The binder covers a patch of the bacterial ribonuclease P protein component made up of a strand that runs into an aspartate-bearing loop, a loop rich in proline and glycine, and parts of the neighbouring helices. The binder is a 119-residue nanobody, numbered sequentially rather than by an antibody scheme. All structures and binding effects were predicted by computer, not measured.

Target sequence: MSGASRQHTYRRRHRLRLAREYAAVSRARLKKVEHPLVVQACITDQPEPRLGLSIGRRVGNAVARNALKRRLREAFRLLRHEIPEPPGGGNYDLVISARPHDLLGSGAYRERIERAIAAIHLLASRRAGEQPAE

Starting nanobody: EVQLVESGGGLVQPGGSLRLSCAASGFTISDYYMSWVRQAPGKGLEWIGRIKPDGSTKYNPSLQSLVTISRDNSKNTLYLQMNSLRAEDTATYYCARIPFYDGYYDFYWGQGTTVTVSS

Predicted starting complex, target first:
Amino acid sequence: MSGASRQHTYRRRHRLRLAREYAAVSRARLKKVEHPLVVQACITDQPEPRLGLSIGRRVGNAVARNALKRRLREAFRLLRHEIPEPPGGGNYDLVISARPHDLLGSGAYRERIERAIAAIHLLASRRAGEQPAE
Amino acid sequence: EVQLVESGGGLVQPGGSLRLSCAASGFTISDYYMSWVRQAPGKGLEWIGRIKPDGSTKYNPSLQSLVTISRDNSKNTLYLQMNSLRAEDTATYYCARIPFYDGYYDFYWGQGTTVTVSS
């Protein structure tokens, strides 16, 4: 029995690839800090949520950084079907960066990312002005 | 001052068609992503689709066979063509400027136009 769930995949289409995509996220001012993570987002017309990682050398050596990236991708893979649609439609692009810290389990990162997304979604909703508020 | 004014709503029978208009002022419509969004009574917002500055369109997959977004840049006006309407399409329809990929944005919404699909 193929137990693999397709909802847990993480493919090329789920990744930010271009510098301008990362820049758009940073300019959108949709941000939440959930120590040690910083999650930023922007509203896009993409068919699915996407993830970019910005994990600098301050976080650790290459082995540590790669372990962190893997766990953040795992957390995203599990969460991406739970990410709410932005106000007025579309999907969020997310960029996750981290401050130096001891590596956590992917579940702990997932909880932080989940809280950050909820806060970002609330912020985006307020920016929409709730003009069709009813 | 940015202003969006929807019109063309009304009563239509199931299976019918309707074209909504959104007159924009205070900005050039072809410079921005423009969207249609609807809200059925007691429900949340549902994105219908958007048109980019280059004229290309994208739609909510669940609606794409029923709707077409277009614009007339000379009239600074956005349109939504809806076909094969059903009772579930009863909603207030909003024209919106939604800041996709944009760091210099506010969301702008029209007041909405109501479409009722009923026999």

Each variant was built from and ranked against the reference, meaning the best design so far, initially the starting nanobody.

## Variant 1: Y105V, F107L, Y108Q

In CDR3, Tyr105 lay against target Ala28 and Arg127, and Phe107 against target Ile43, Arg127 and Ala128, while Tyr108 had no lasting contact. With all three changed, predicted binding was down. No reliable complex emerged; the smaller side chains may have covered the target less well.

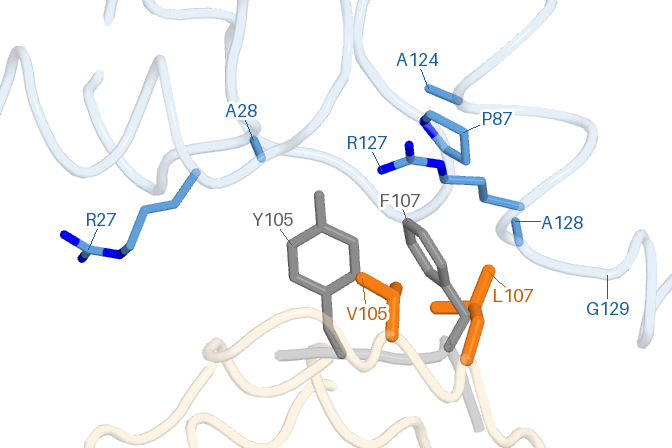
F107L and Y105V overlaid on the reference pose near target Ala28, Arg127 and Ala128, with old side chains gray, new ones orange and target residues blue. These views use one predicted model apiece and draw its polar contacts as dashes; the description keeps to bonds found in a majority of the models.

## Variant 2: Y33E

Tyr33 in CDR1 only grazed target Asp45. Changing it to glutamate lowered predicted affinity. The binding geometry was uncertain, but repulsion between the two carboxylates is a plausible cause.

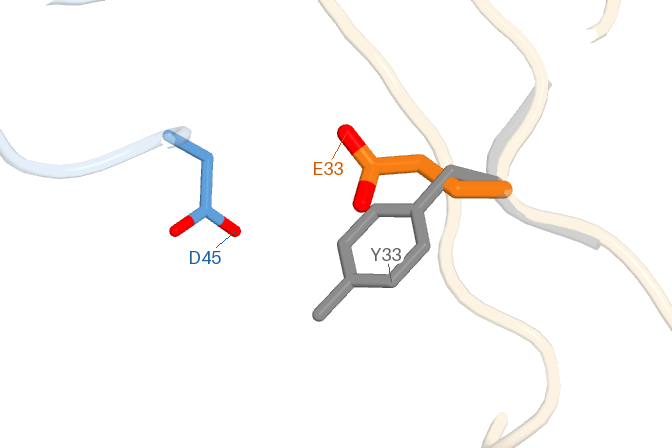
Y33E overlaid on the reference pose beside target Asp45.

## Variant 3: F107W

This change enlarged the CDR3 ring that rested on target Ile43, Arg127 and Ala128. The variant was predicted to lose affinity. It could not be placed with confidence, perhaps because an indole is too bulky for that space.

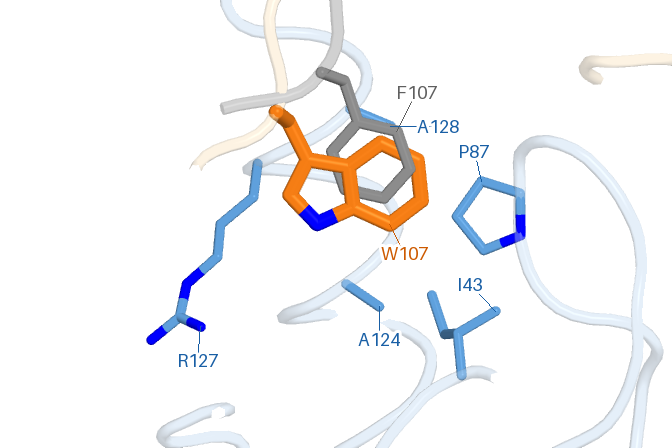
F107W among target Ile43, Pro87, Arg127 and Ala128.

## Variant 4: K58N, Y101M, F107W

Lys58 in CDR2 formed a salt bridge with target Asp45. In CDR3, Tyr101 hydrogen-bonded to target Ile43, Asp45 and Gln46, and Phe107 touched target Ile43, Arg127 and Ala128. The changes made the nanobody bind worse in the model, with no dependable pose. F107W had ranked lower alone, so the effect of the other two is unknown.

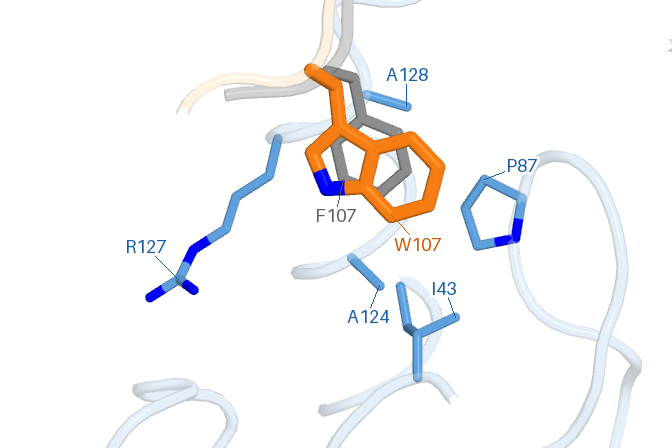
F107W overlaid on the reference pose near target Ile43, Pro87 and Ala128.

## Variant 5: Y101Q

Binder Tyr101 paired backbone to backbone with target Ile43, lay on Thr44 and Asp45, and hydrogen-bonded to Asp45 and Gln46. The computed effect of glutamine here was negative, and the new contacts were unresolved. Glutamine can also hydrogen-bond, which suggests that the ring's shape and packing mattered.

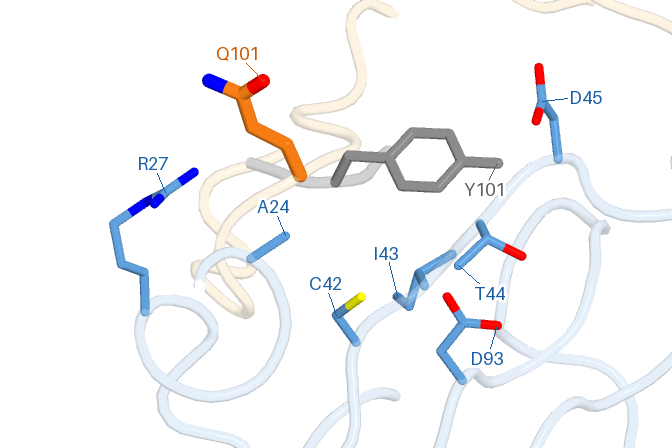
Y101Q overlaid on the reference pose along target Ile43, Thr44 and Asp45.

## Variant 6: F100L, G103W, Y105F

In CDR3, Phe100 covered target Ile43, Thr44 and Asp45, Gly103 brushed target Arg27 and Ala28, and Tyr105 met target Ala28 and Arg127. The variant was the weaker predicted binder and had no clear pose. Lost ring packing at 100 or crowding at 103 could have contributed.

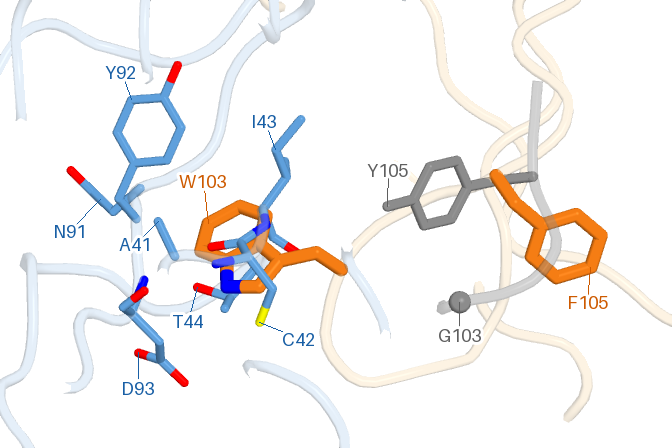
Y105F and G103W overlaid on the reference pose near target Cys42, Ile43 and Tyr92.

## Variant 7: D31S, K58S, F107Y

Asp31 in CDR1 had no regular partner, Lys58 in CDR2 paired with target Asp45, and Phe107 in CDR3 sat on target Ile43, Arg127 and Ala128. Predicted binding was sharply up, and this variant became the reference.

Tyr107 kept the ring's packing, added target Pro87 and hydrogen-bonded to that residue's backbone, presumably through the new hydroxyl. Neither serine held a contact. Target Asp45 changed partners: binder Lys52 gained a salt bridge and Tyr33 a hydrogen bond and packing, while Arg50 lost its salt bridge but stayed in contact. Either the hydroxyl or this rearrangement could explain the gain, since no change was tested alone.

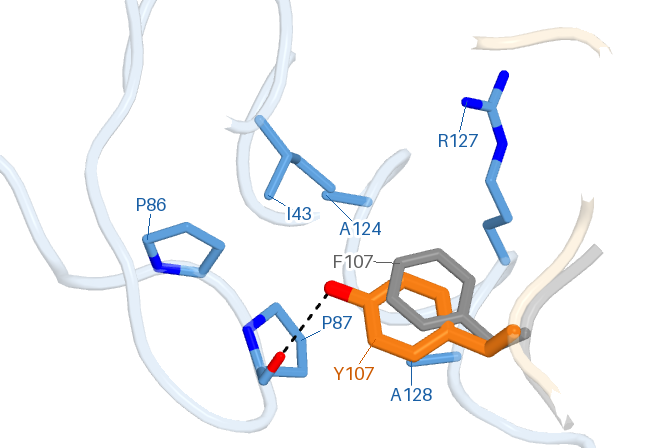
F107Y among target Ile43, Pro87, Arg127 and Ala128.

## Variant 8: R50N, F100L, Y101L

Arg50 in CDR2 leaned on target Asp45, and Phe100 and Tyr101 in CDR3 lined target Ile43 to Asp45. The changes greatly lowered predicted affinity and left no trustworthy complex. Leucines may be poor substitutes for flat rings along this stretch, and their side chains cannot hydrogen-bond.

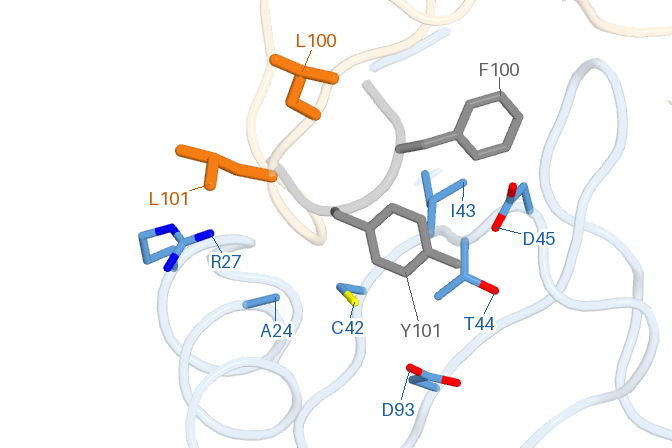
Y101L and F100L overlaid on the reference pose along target Ile43, Thr44 and Asp45.

## Variant 9: Y101G, D102G, Y105L

Within CDR3, Tyr101 held target Ile43 to Gln46, whereas Asp102 and Tyr105 had no persistent contact in this reference. The variant was predicted to lose much of its affinity, and its placement was uncertain. Removing the ring at 101 and loosening the loop with glycines are possible causes.

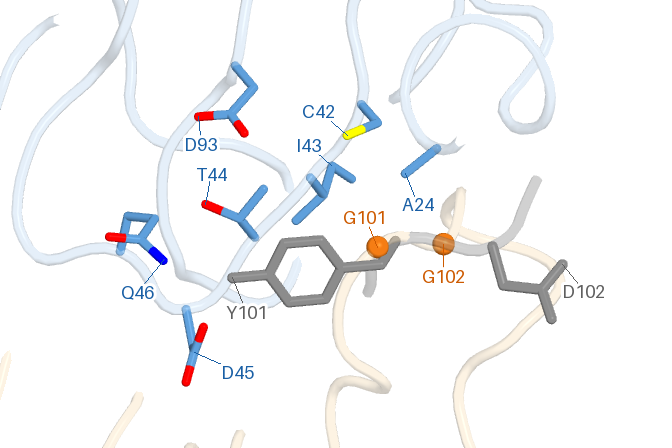
Y101G and D102G near target Ile43, Thr44, Asp45 and Gln46.

## Variant 10: I98L, F100E, G103Y

In CDR3, Ile98 rested on target Gly88, Phe100 covered target Ile43 to Asp45, and Gly103 skimmed target Arg27 to Arg29 and Arg127. The changes made modelled binding far worse, with no settled pose. Among other possibilities, Glu100 may have traded ring packing for repulsion from target Asp45.

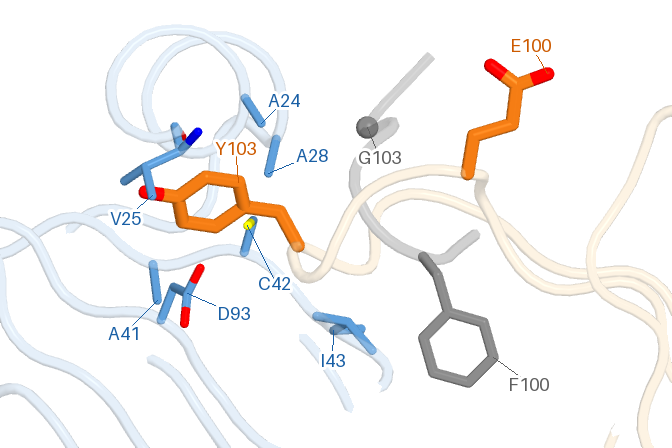
F100E and G103Y overlaid on the reference pose near target Ala28, Cys42 and Ile43.

## Variant 11: D106L

Asp106 in CDR3 had no consistent contact with the target. The predicted effect of leucine here was strongly negative, and no reliable complex formed. The reference's contacts do not explain this result.

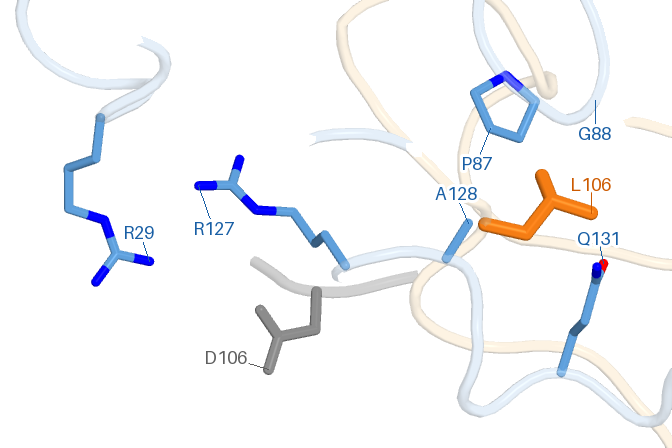
D106L overlaid on the reference pose near target Arg29, Arg127 and Ala128.

## Variant 12: Y105L

Tyr105 in CDR3, which lacked a steady partner in the reference, was changed alone. The variant was the stronger predicted binder and became the reference.

Leu105 nestled against target Arg29, Leu30 and Arg127, and binder Asp106 gained a salt bridge to Arg127. A branched nonpolar side chain probably suits the surface formed by a leucine and the aliphatic stems of arginines. The loss in variant 9 therefore more likely came from its glycines.

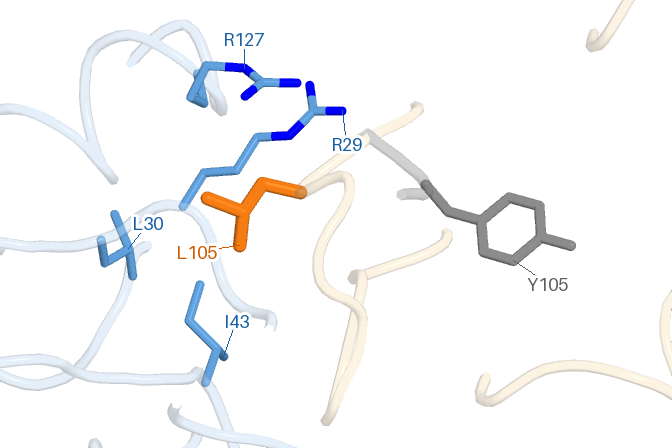
Y105L among target Arg29, Leu30, Ile43 and Arg127, with the old binder overlaid on the new pose.

## Variant 13: L105F

Phenylalanine replaced binder Leu105, which touched target Arg29, Leu30 and Arg127. Predicted binding was down. The ring kept those partners and also reached target Ala28, Cys42 and Ile43, but target Arg127 lost its backbone hydrogen bond with binder Tyr104 and its salt bridge with binder Asp106. Broader packing apparently did not make up for these polar contacts.

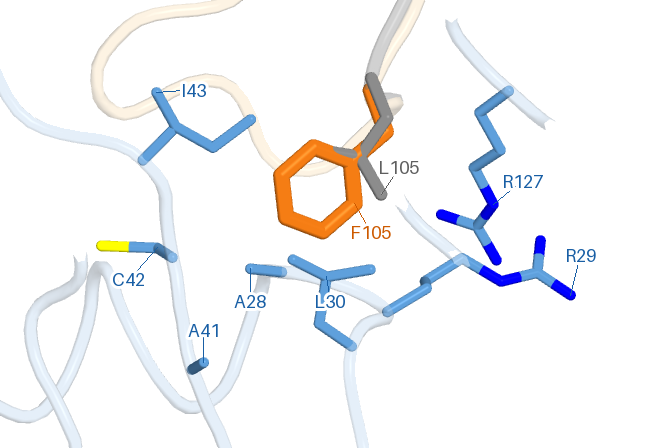
L105F among target Ala28, Arg29, Leu30, Cys42, Ile43 and Arg127.

## Variant 14: Y107R

Binder Tyr107 lay against target Ile43, Pro87 and Ala128 and hydrogen-bonded to the Pro87 backbone. Arginine lowered computed affinity steeply, leaving the pose undefined. A flexible cation probably fits badly in a largely nonpolar site near target Arg127.

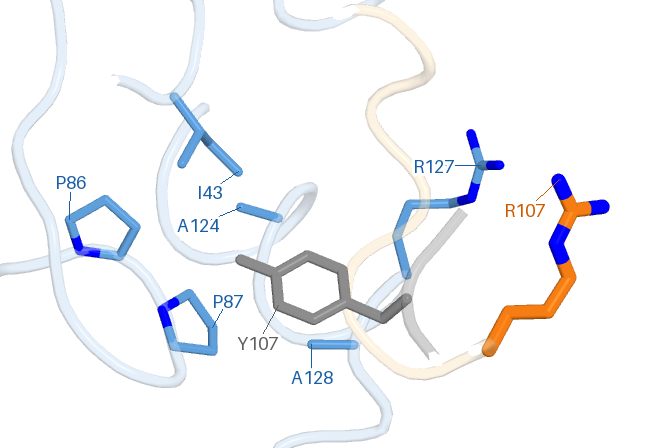
Y107R overlaid on the reference pose among target Ile43, Pro87, Arg127 and Ala128.

## Variant 15: F100W, Y101H, G103T

Binder Phe100 and Tyr101 lined target Ile43 to Asp45, and Gly103 lightly touched target Arg27 to Arg29. The variant was expected to lose a great deal of affinity and gave no credible pose. Aromatic character alone may not suffice at 100 and 101, or the loop may need glycine at 103.

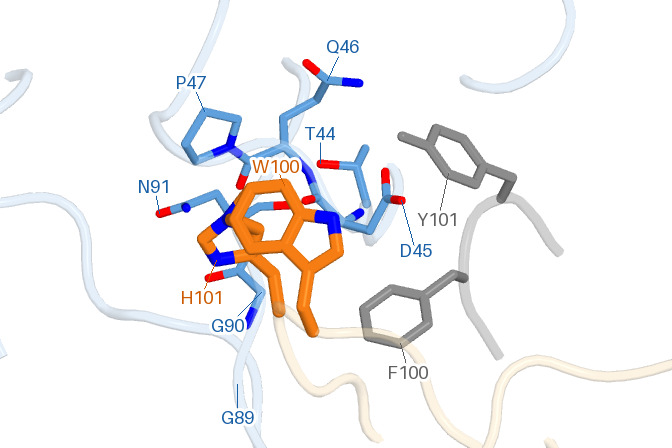
Y101H and F100W overlaid on the reference pose near target Thr44, Asp45 and Gln46.

## Variant 16: Y33T, R50L, I98T

Each CDR carried one change. Tyr33 hydrogen-bonded to target Asp45, Arg50 lay against the same residue, and Ile98 met target Gly88. The nanobody was predicted to bind far worse and could not be reliably positioned. The shorter side chains may have fallen short of both target loops.

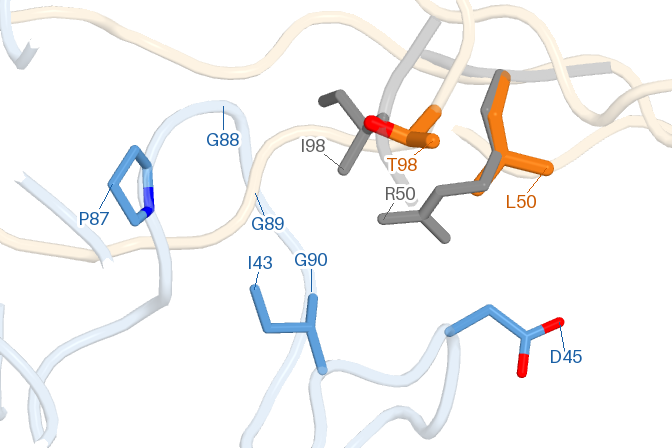
I98T and R50L overlaid on the reference pose near target Asp45 and Gly88.

## Variant 17: L105D

Aspartate replaced binder Leu105, which sat against target Arg29, Leu30 and Arg127. The modelled effect was strongly negative, and no contacts could be assigned. Despite the nearby arginines, this position seems to need nonpolar packing more than an opposite charge.

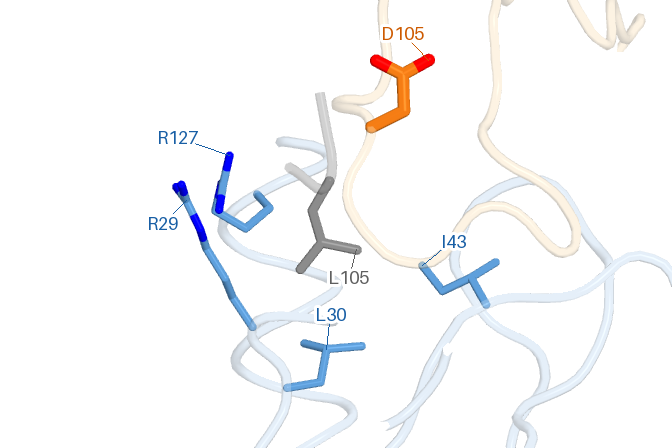
L105D overlaid on the reference pose among target Arg29, Leu30 and Arg127.

## Variant 18: I98K, Y101R, D106Y

In CDR3, Ile98 touched target Gly88, Tyr101 held target Ile43 to Gln46, and Asp106 paired with target Arg127. The variant was by far the weaker predicted binder, with no convincing pose. Losing the acid at 106 and the ring at 101 probably contributed, as single changes at both positions had also ranked lower.

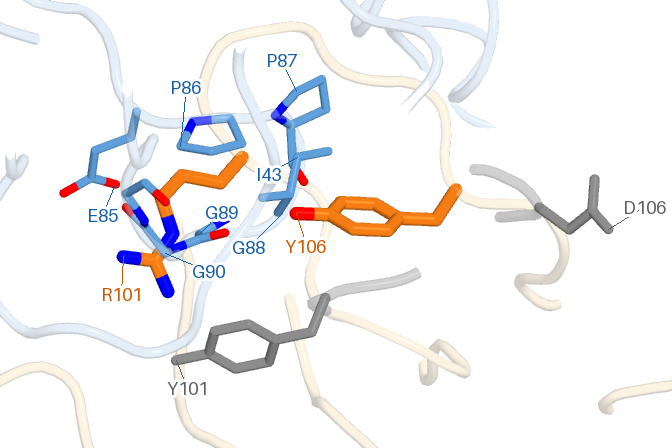
Y101R and D106Y overlaid on the reference pose near target Ile43, Pro87 and Gly88.

## The final design

Variant 12 was the best overall, carrying D31S, K58S, Y105L and F107Y. It ranked far above the start, and its predicted interface was moderately confident.

Final nanobody: EVQLVESGGGLVQPGGSLRLSCAASGFTISSYYMSWVRQAPGKGLEWIGRIKPDGSTSYNPSLQSLVTISRDNSKNTLYLQMNSLRAEDTATYYCARIPFYDGYLDYYWGQGTTVTVSS

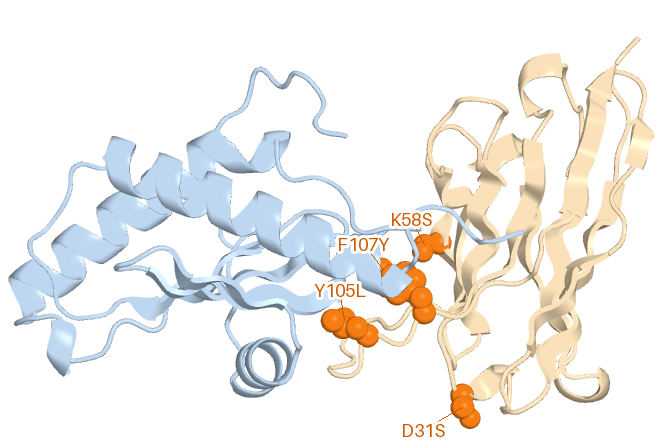
The final complex, with the target pale blue, the binder pale orange and side chains that differ from the start as orange spheres.

The predictions favored an interface carried mainly by CDR3. Phe100 and Tyr101 laid rings along target Ile43 to Asp45, with Tyr101 adding hydrogen bonds. Position 105 did best with leucine against target Arg29 and Leu30, alongside Tyr104 and Asp106 bonding to target Arg127. At 107, the best designs had tyrosine, which combined nonpolar packing with a hydrogen bond to the target's Pro87 backbone. Binder Tyr33, Arg50 and Lys52 surrounded target Asp45 with polar and basic groups, while binder Val37, Trp47 and Ile98 covered target Gly88 and Gly89.

The predictions argued against an acid at binder position 33 or 105, phenylalanine at 105, tryptophan or arginine at 107, and giving up Tyr101 or Asp106. Changes to binder Arg50, Ile98, Phe100 and Gly103 also always ranked lower, although they were tested only in combinations.